# Fitting a nanobody to an Arabidopsis OTU domain

A tryptophan, with its broad aromatic ring, sits in a loop on the OTU domain of OVARIAN TUMOR DOMAIN-containing deubiquitinating enzyme 4 from Arabidopsis thaliana. That domain is our target, and the binder is a 116-residue nanobody.

Target sequence: YSIIGIPGDGRCLFRSVAHGFCLRSGKLAPGEKMQRELADELRTRVADEFIQRRQETEWFVEGDFDTYVRQIRDPHVWGGEPELFMASHVLQMPITVYMKDDKAGGLISIAEYGQEYGKDDPIRVLYHGFGHYDALLLH

Starting nanobody: QLQLVESGGGLVQAGGSMRLSCAASGSVTFKISGWHRQAPGKQRELVAAIKDEKTTYDDSVKGRFTISRDNTKNTVYLQMNSLKVEDTAVYYCARVSTEGGWRVYWGQGTQVTVSS

Computed backbone of the complex, before any changes:
């Protein structure tokens, strides 16, 4: 597997997903400016998706729902698994989250979103702990 | 790796009571916890949640179910009273950690069967 290093600028989750989306769509890996622009666009659409799906999402967001959605629109706010859940709907693609397995080595899948869109060739992200995500390619 | 361990499920007669427990195998702090259920042939649905000492319940269980937590045991509970046959489902614990980023953890589920 290959890890695509992503800047830790508050956009890392959205950058990682946007990177994987481009490659799964048969496009070249995005450059820095393109990756940032796609990440910010995805963030906006994810925020809108939370609102559209409020009945199923409100329970697991921290604090007040309207405040949470307003905060996630800020390009410097870190995203997490709720945003991956919504991103799978926005893109209509499966997303799989991995961590490194410190004990056994290699990677373990720790979450899967968007399985209703198929299980083939998910967008893959690597969670490092402490809120950081990188893009992940399996060979 | 953190695991959620559910217990307390089983068979109970209608009108009876049961308490589910969900303990975490670590010292991770959870700010949000919830119980979901999935009846045969139905979608998984939220039953109860606890967030910052506020509780939320599905209308079908209000007054009968109570969610609570014990932070010293890192455990969340679902007290189910006045059980009905339609409460029969697999019950899943779900808990949210915000330490080091947002993560949702799910239990493997525990069967609750209410007989008439």
């Amino acid at each position: 597997y290959s890890i695509i290093g992503i800047p830790g600028d508050g956009r890392c989750l959205f950058r990682s997903v946007a990177h994987g989306f481009c490659l799964r769509s048969g496009k070249l890996a995005p450059g820095e400016k393109m990756q940032r622009e796609l990440a910010d666009e995805l963030r906006t659409r994810v925020a809108d998706e939370f609102i559209q799906r409020r009945q199923e999402t409100e329970w697991f967001v921290e604090g007040d729902f309207d405040t949470y959605v307003r905060q996630i629109r800020d390009p410097h706010v870190w995203g997490g698994e709720p945003e991956l859940f919504m991103a799978s709907h926005v893109l209509q693609m499966p997303i799989t989250v991995y961590m490194k397995d410190d004990k056994a080595g290699g990677l373990i899948s720790i979450a899967e979103y968007g399985q209703e869109y198929g299980k083939d060739d998910p967008i893959r992200v690597l969670y490092h702990g402490f809120g950081h995500y990188d893009a992940l390619l399996l060979h | 790796q953190l695991q959620l361990v559910e217990s307390g499920g089983g068979l109970v007669q209608a009108g009876g009571s049961m308490r589910l427990s969900c303990a975490a195998s670590g010292s991770v702090t959870f700010k949000i916890s919830g119980w979901h259920r999935q009846a045969p042939g139905k979608q998984r649905e939220l039953v109860a949640a606890i967030k910052d000492e506020k509780t939320t319940y599905d209308d079908s269980v209000k007054g009968r179910f109570t969610i609570s937590r014990d932070n010293t045991k890192n455990t969340v509970y679902l007290q189910m009273n006045s059980l009905k046959v339609e409460d029969t489902a697999v019950y899943y614990c779900a808990r949210v950690s915000t330490e080091g980023g947002w993560r949702v953890y799910w239990g493997q589920g525990t069967q609750v069967t209410v007989s008439s």

Nothing here has been assayed: every structure and every effect on binding is a model's prediction. Numbering is sequential along each chain and follows no antibody scheme.

The tryptophan is target Trp59, initially surrounded by binder Ile32, His36, Leu46, Ala49 and Ala94. Binder Lys31 and Arg103 form salt bridges with target Glu62 and Glu81, respectively. Each candidate is compared with the parent sequence, the best design so far.

## 1. Lys31→Met/Val104→Met

If we introduce Lys31→Met/Val104→Met, should we expect the binder to improve?

Prediction: Yes, greatly. This becomes the parent sequence.

In CDR3, Val104 only grazes target Glu81, whereas Met104 lies against target Trp59, Phe60 and Phe85. In CDR1, position 31 gives up its salt bridge. The pose shifts, and binder Trp102 gains a hydrogen bond to the target's Phe60 backbone. Flexible, nonpolar methionine plausibly suits the aromatic cluster, though this candidate alone cannot separate the two changes.

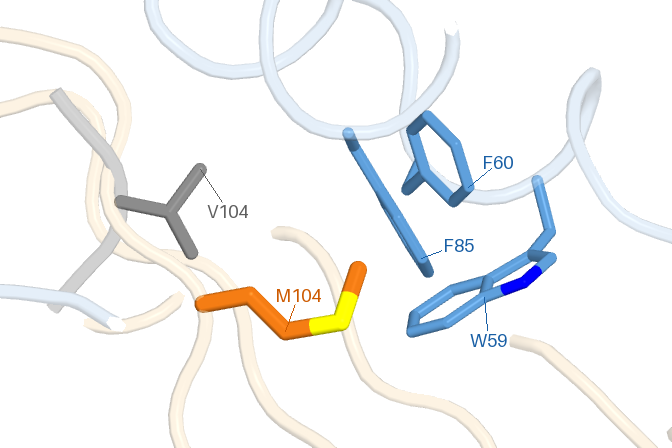
Val104→Met, with the old side chain gray, the new one orange, and target Trp59, Phe60 and Phe85 blue. Here and below, any dashes link polar atoms that lie close in one sampled model; the text counts only contacts that most of the models share.

## 2. Met104→Ser

How does Met104→Ser stack up against the parent sequence on binding?

Prediction: Far behind it.

With serine replacing the methionine that touches target Trp59, Phe60 and Phe85, the binder cannot be placed reliably. Serine is probably too short and polar to fill that space.

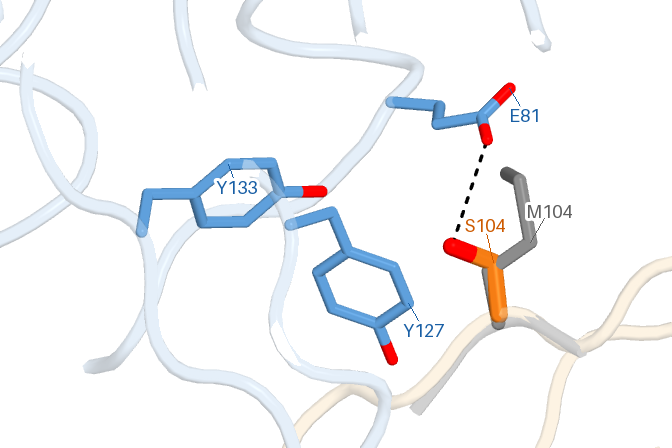
Met104→Ser, with the old binder laid onto the new pose and target Glu81, Tyr127 and Tyr133 shown.

## 3. Ile32→Ser

Assuming the Ile32→Ser variant were built, would it beat the parent sequence at binding?

Prediction: Most likely, yes. The change is carried forward.

Ile32 rests against target Trp59 and Phe60. Ser32 still touches Trp59 and adds a hydrogen bond to its backbone, while binder Met31 and Val96 pick up contact with Phe60. A small hydroxyl group seems to serve this loop better than branched bulk.

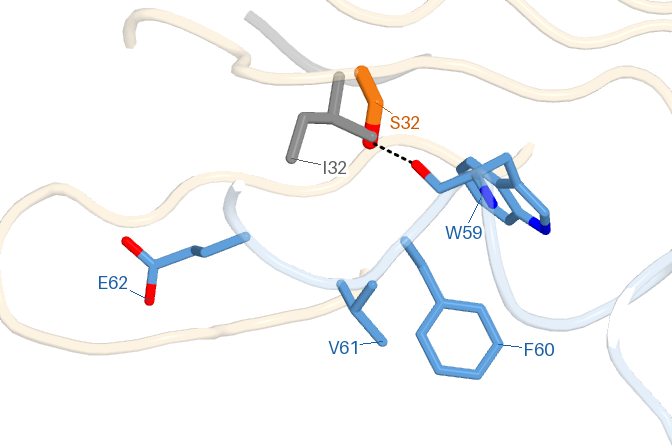
Ile32→Ser beside target Trp59, Phe60, Val61 and Glu62.

## 4. Val96→Tyr/Arg103→Lys

Should we expect an improvement from Val96→Tyr/Arg103→Lys?

Prediction: No, expect a steep decline.

Val96 touches target Trp59 and Phe60, while the larger tyrosine meets Phe60 and Pro82. Lys103 reaches target Ile110 and its backbone and stays against Glu81, but without arginine's salt bridge. Either change could be responsible.

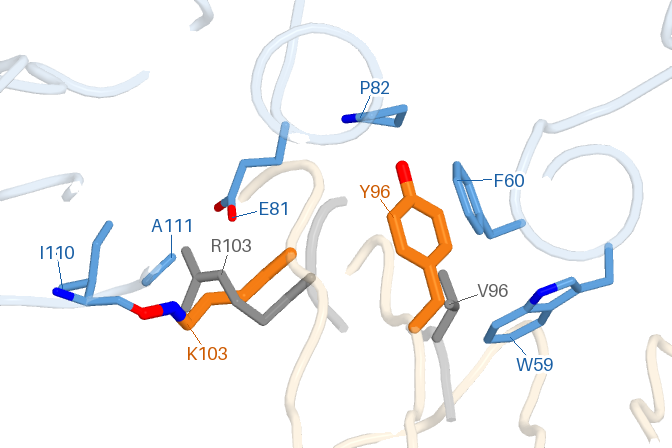
Val96→Tyr/Arg103→Lys among target Trp59, Phe60, Glu81, Pro82 and Ile110.

## 5. Met31→Ile

How does Met31→Ile compare with the parent sequence?

Prediction: Roughly level, so the change is not kept.

Met31 spans target Phe60, Val61 and Glu62, but isoleucine reaches only Glu62. Binder Met104 also loses touch with target Phe85. These particular contacts apparently add little.

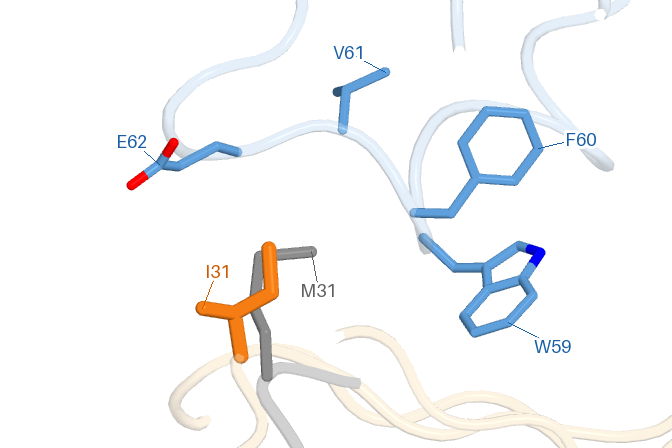
Met31→Ile with target Trp59, Phe60, Val61 and Glu62.

## 6. Gly34→Met/Lys51→Ser

Would a nanobody built with Gly34→Met/Lys51→Ser beat the parent sequence?

Prediction: Probably not; they'd be even, and the parent sequence stays.

Gly34 scarcely reaches target Trp59, whereas Met34 leans on Phe60. In CDR2, Ser51 touches Trp59 but lacks lysine's hydrogen bonds to the target backbone at Glu58, Val61 and Gly63. The binder repositions, and gains and losses may cancel.

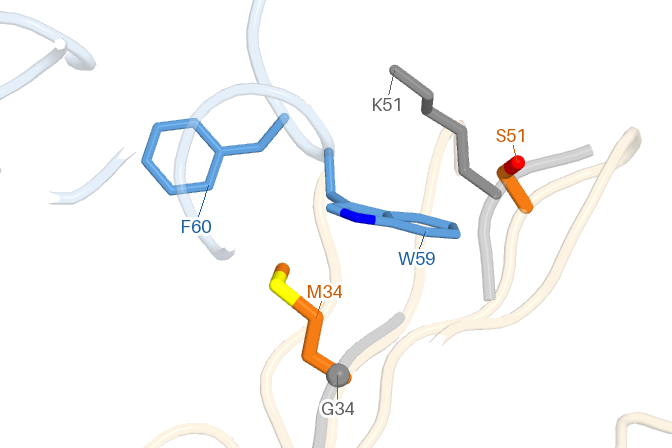
Gly34→Met/Lys51→Ser near target Trp59 and Phe60, with the old binder laid onto the new pose.

## 7. Met31→Lys

If we introduce Met31→Lys, should the binder improve?

Prediction: Yes, slightly. This becomes the parent sequence.

The restored lysine has no lasting target partner, giving up methionine's contacts with Phe60, Val61 and Glu62. Elsewhere, binder Arg44, Leu46 and Lys51 gain contact with target Glu116, Glu56 and Trp59, respectively, while Lys51 loses its bonds to Glu58 and Gly63. The contacts offer no clear reason for the small gain.

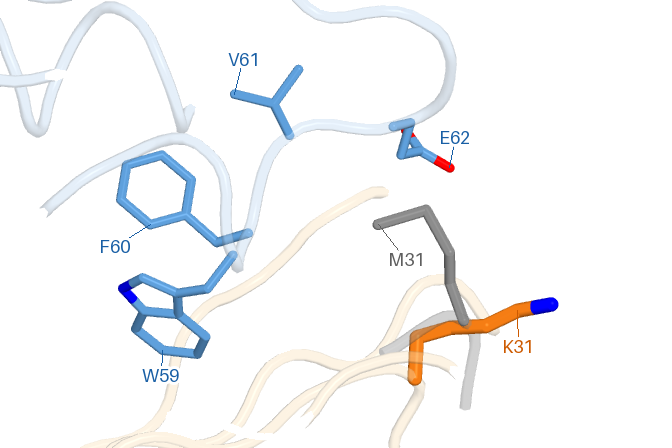
Met31→Lys with target Trp59, Phe60, Val61 and Glu62.

## 8. Arg103→Leu

Where does Arg103→Leu stand against the parent sequence on binding?

Prediction: Far behind it.

Arg103 pairs with target Glu81 and lies along Ile110, while leucine only brushes Glu81. Shorter and uncharged, it cannot form the salt bridge, which likely accounts for much of the loss.

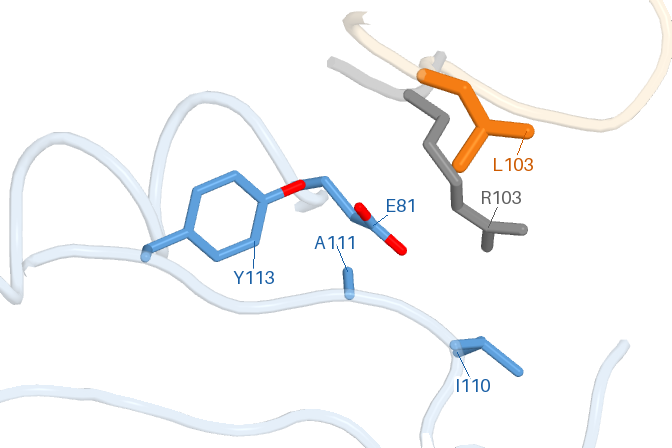
Arg103→Leu beside target Glu81, Ile110, Ala111 and Tyr113.

## 9. Thr98→Tyr

If the Thr98→Tyr variant were built, would it outdo the parent sequence?

Prediction: Probably not; it would fall far short.

Thr98 in CDR3 sits against target Glu62, but tyrosine finds no stable partner. The contacts that binder Arg44, Leu46 and Lys51 gain in candidate 7 also disappear. The ring may be too large to take threonine's place.

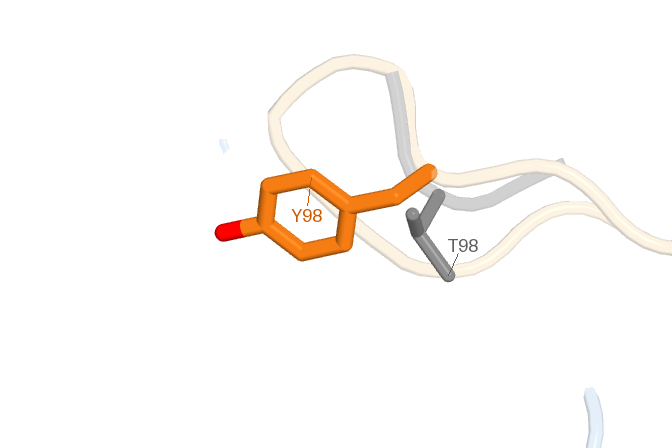
Thr98→Tyr, with the old binder laid onto the new pose and no target residue close enough to draw.

## 10. Ser32→Leu/Trp102→Tyr

Should we expect Ser32→Leu/Trp102→Tyr to improve the binder?

Prediction: No, expect a large decline.

Leu32 touches target Phe60, Val61 and Glu62 but forfeits the hydrogen bond to Trp59. Tyr102 keeps the bond to the target's Phe60 backbone and adds others at Glu62 and Glu81, yet loses tryptophan's packing against Phe60 and Tyr113. The pose shifts too. The new hydrogen bonds seem not to compensate, though neither change can be blamed alone.

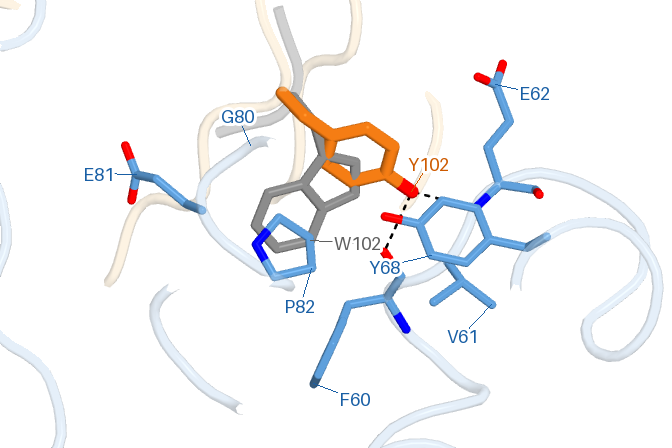
Trp102→Tyr near target Phe60, Glu62, Tyr68, Glu81 and Pro82, with the old binder laid onto the new pose.

## 11. Ser33→Trp

How does Ser33→Trp fare against the parent sequence?

Prediction: It falls behind.

Both side chains merely skim target Trp59, so the added bulk finds no new surface. Binder Arg103 slips off target Ile110, and Met104 loses its backbone hydrogen bond to target Tyr113, suggesting an indirect cost.

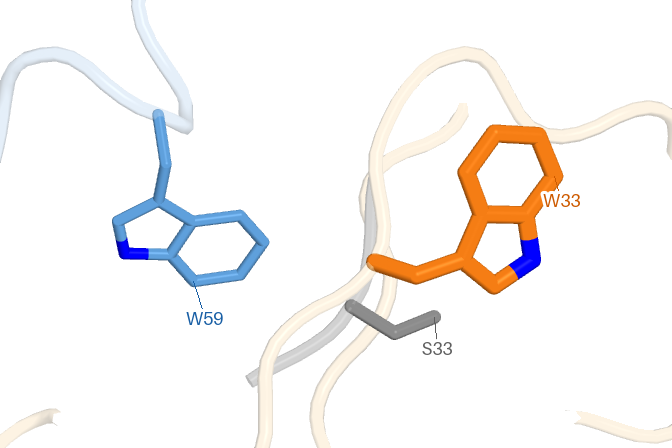
Ser33→Trp beside target Trp59.

## 12. Ser33→Ala/Arg103→Lys

Assuming we built Ser33→Ala/Arg103→Lys, would it beat the parent sequence at binding?

Prediction: Probably not; it would fall short.

Ala33, like serine, hardly meets target Trp59. Lys103 loses the salt bridge to target Glu81 and only grazes Ile110, while binder Trp102 loses contact with target Glu62 and Tyr113. The contacts point toward position 103, but the pair cannot establish that.

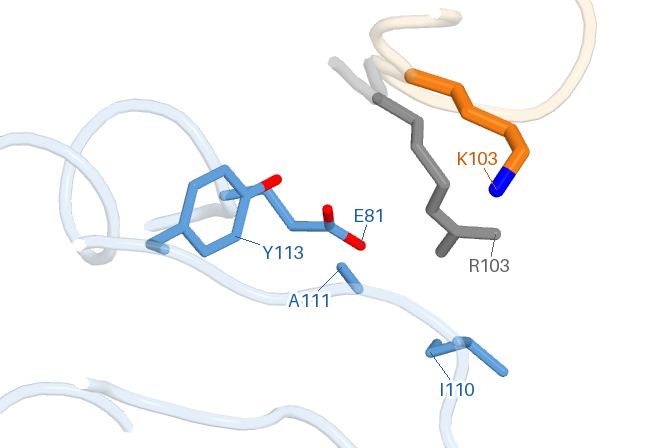
Arg103→Lys with target Glu81, Ile110, Ala111 and Tyr113.

## 13. Arg103→Lys

If we introduce Arg103→Lys alone, should we expect an improvement?

Prediction: No, expect a decline.

Lysine hydrogen-bonds to the target's Ile110 backbone instead of pairing with Glu81, so this change could by itself explain candidate 12. Positive charge appears insufficient: arginine's longer reach and flat guanidinium group probably matter.

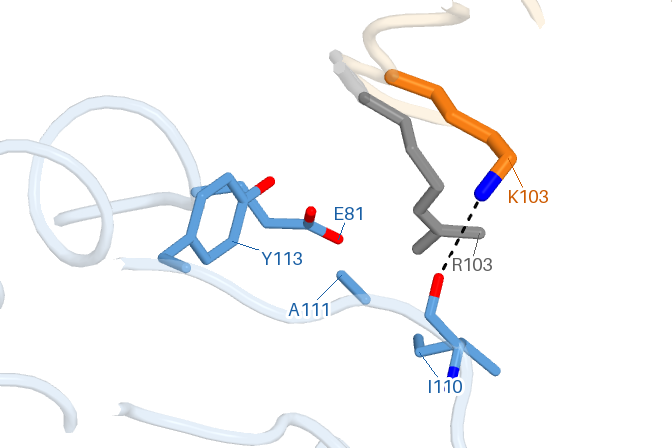
Arg103→Lys beside target Glu81, Ile110, Ala111 and Tyr113.

## 14. Ser32→Ile/Arg103→Tyr

How does Ser32→Ile/Arg103→Tyr stack up against the parent sequence?

Prediction: Far behind it.

Ile32 again rests on target Trp59 and Phe60 without serine's hydrogen bond. Tyr103 holds neither Glu81 nor Ile110 of the target. Given the earlier single changes at these positions, both probably contribute.

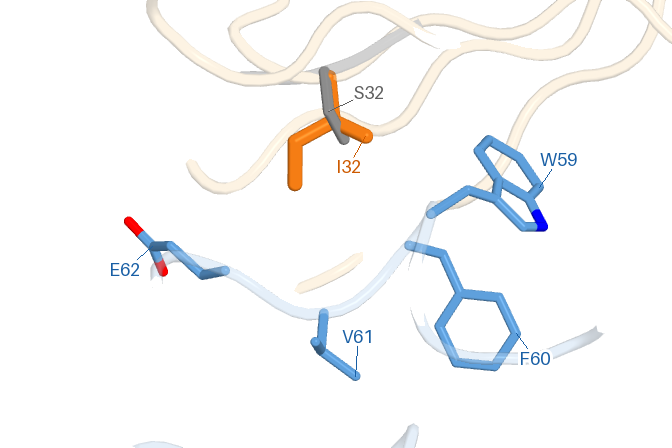
Ser32→Ile near target Trp59, Phe60, Val61 and Glu62, with the old binder laid onto the new pose.

## What this target wants

The best design is candidate 7, which differs from the start by Ile32→Ser/Val104→Met. It is predicted to bind far better than the start, and its interface is modelled with confidence.

Final nanobody: QLQLVESGGGLVQAGGSMRLSCAASGSVTFKSSGWHRQAPGKQRELVAAIKDEKTTYDDSVKGRFTISRDNTKNTVYLQMNSLKVEDTAVYYCARVSTEGGWRMYWGQGTQVTVSS

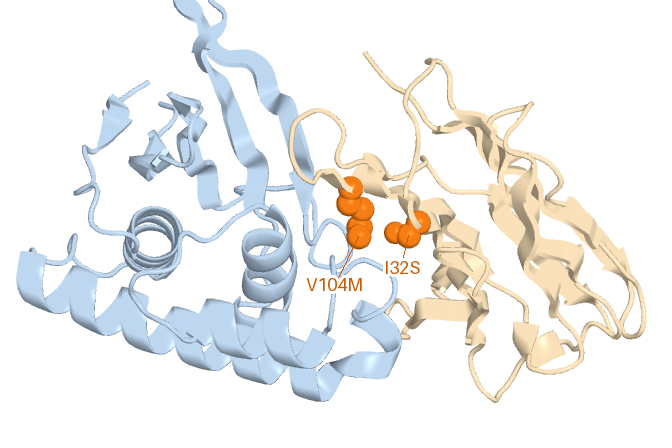
The whole final complex, with the target pale blue, the binder pale orange, and binder Ser32 and Met104 as orange spheres.

The predictions favor a largely nonpolar cradle for target Trp59, formed by binder His36, Leu46, Ala49, Ala94 and Val96. They favor a long, flexible hydrophobic side chain at binder position 104, where methionine reaches target Trp59, Phe60 and Phe85, and a small hydrogen-bonding one at 32, where serine meets the Trp59 backbone. At 103 they favor arginine, paired with target Glu81, over every replacement tried. Binder Trp102 contacts a broad stretch of the site and looks worth keeping, although it is never changed alone.

The same predictions argue against serine at 104, tryptophan at 33, tyrosine at 98 and even the conservative lysine at 103. Binder position 31 is tolerant, with a slight computed preference for lysine despite its lack of a steady partner.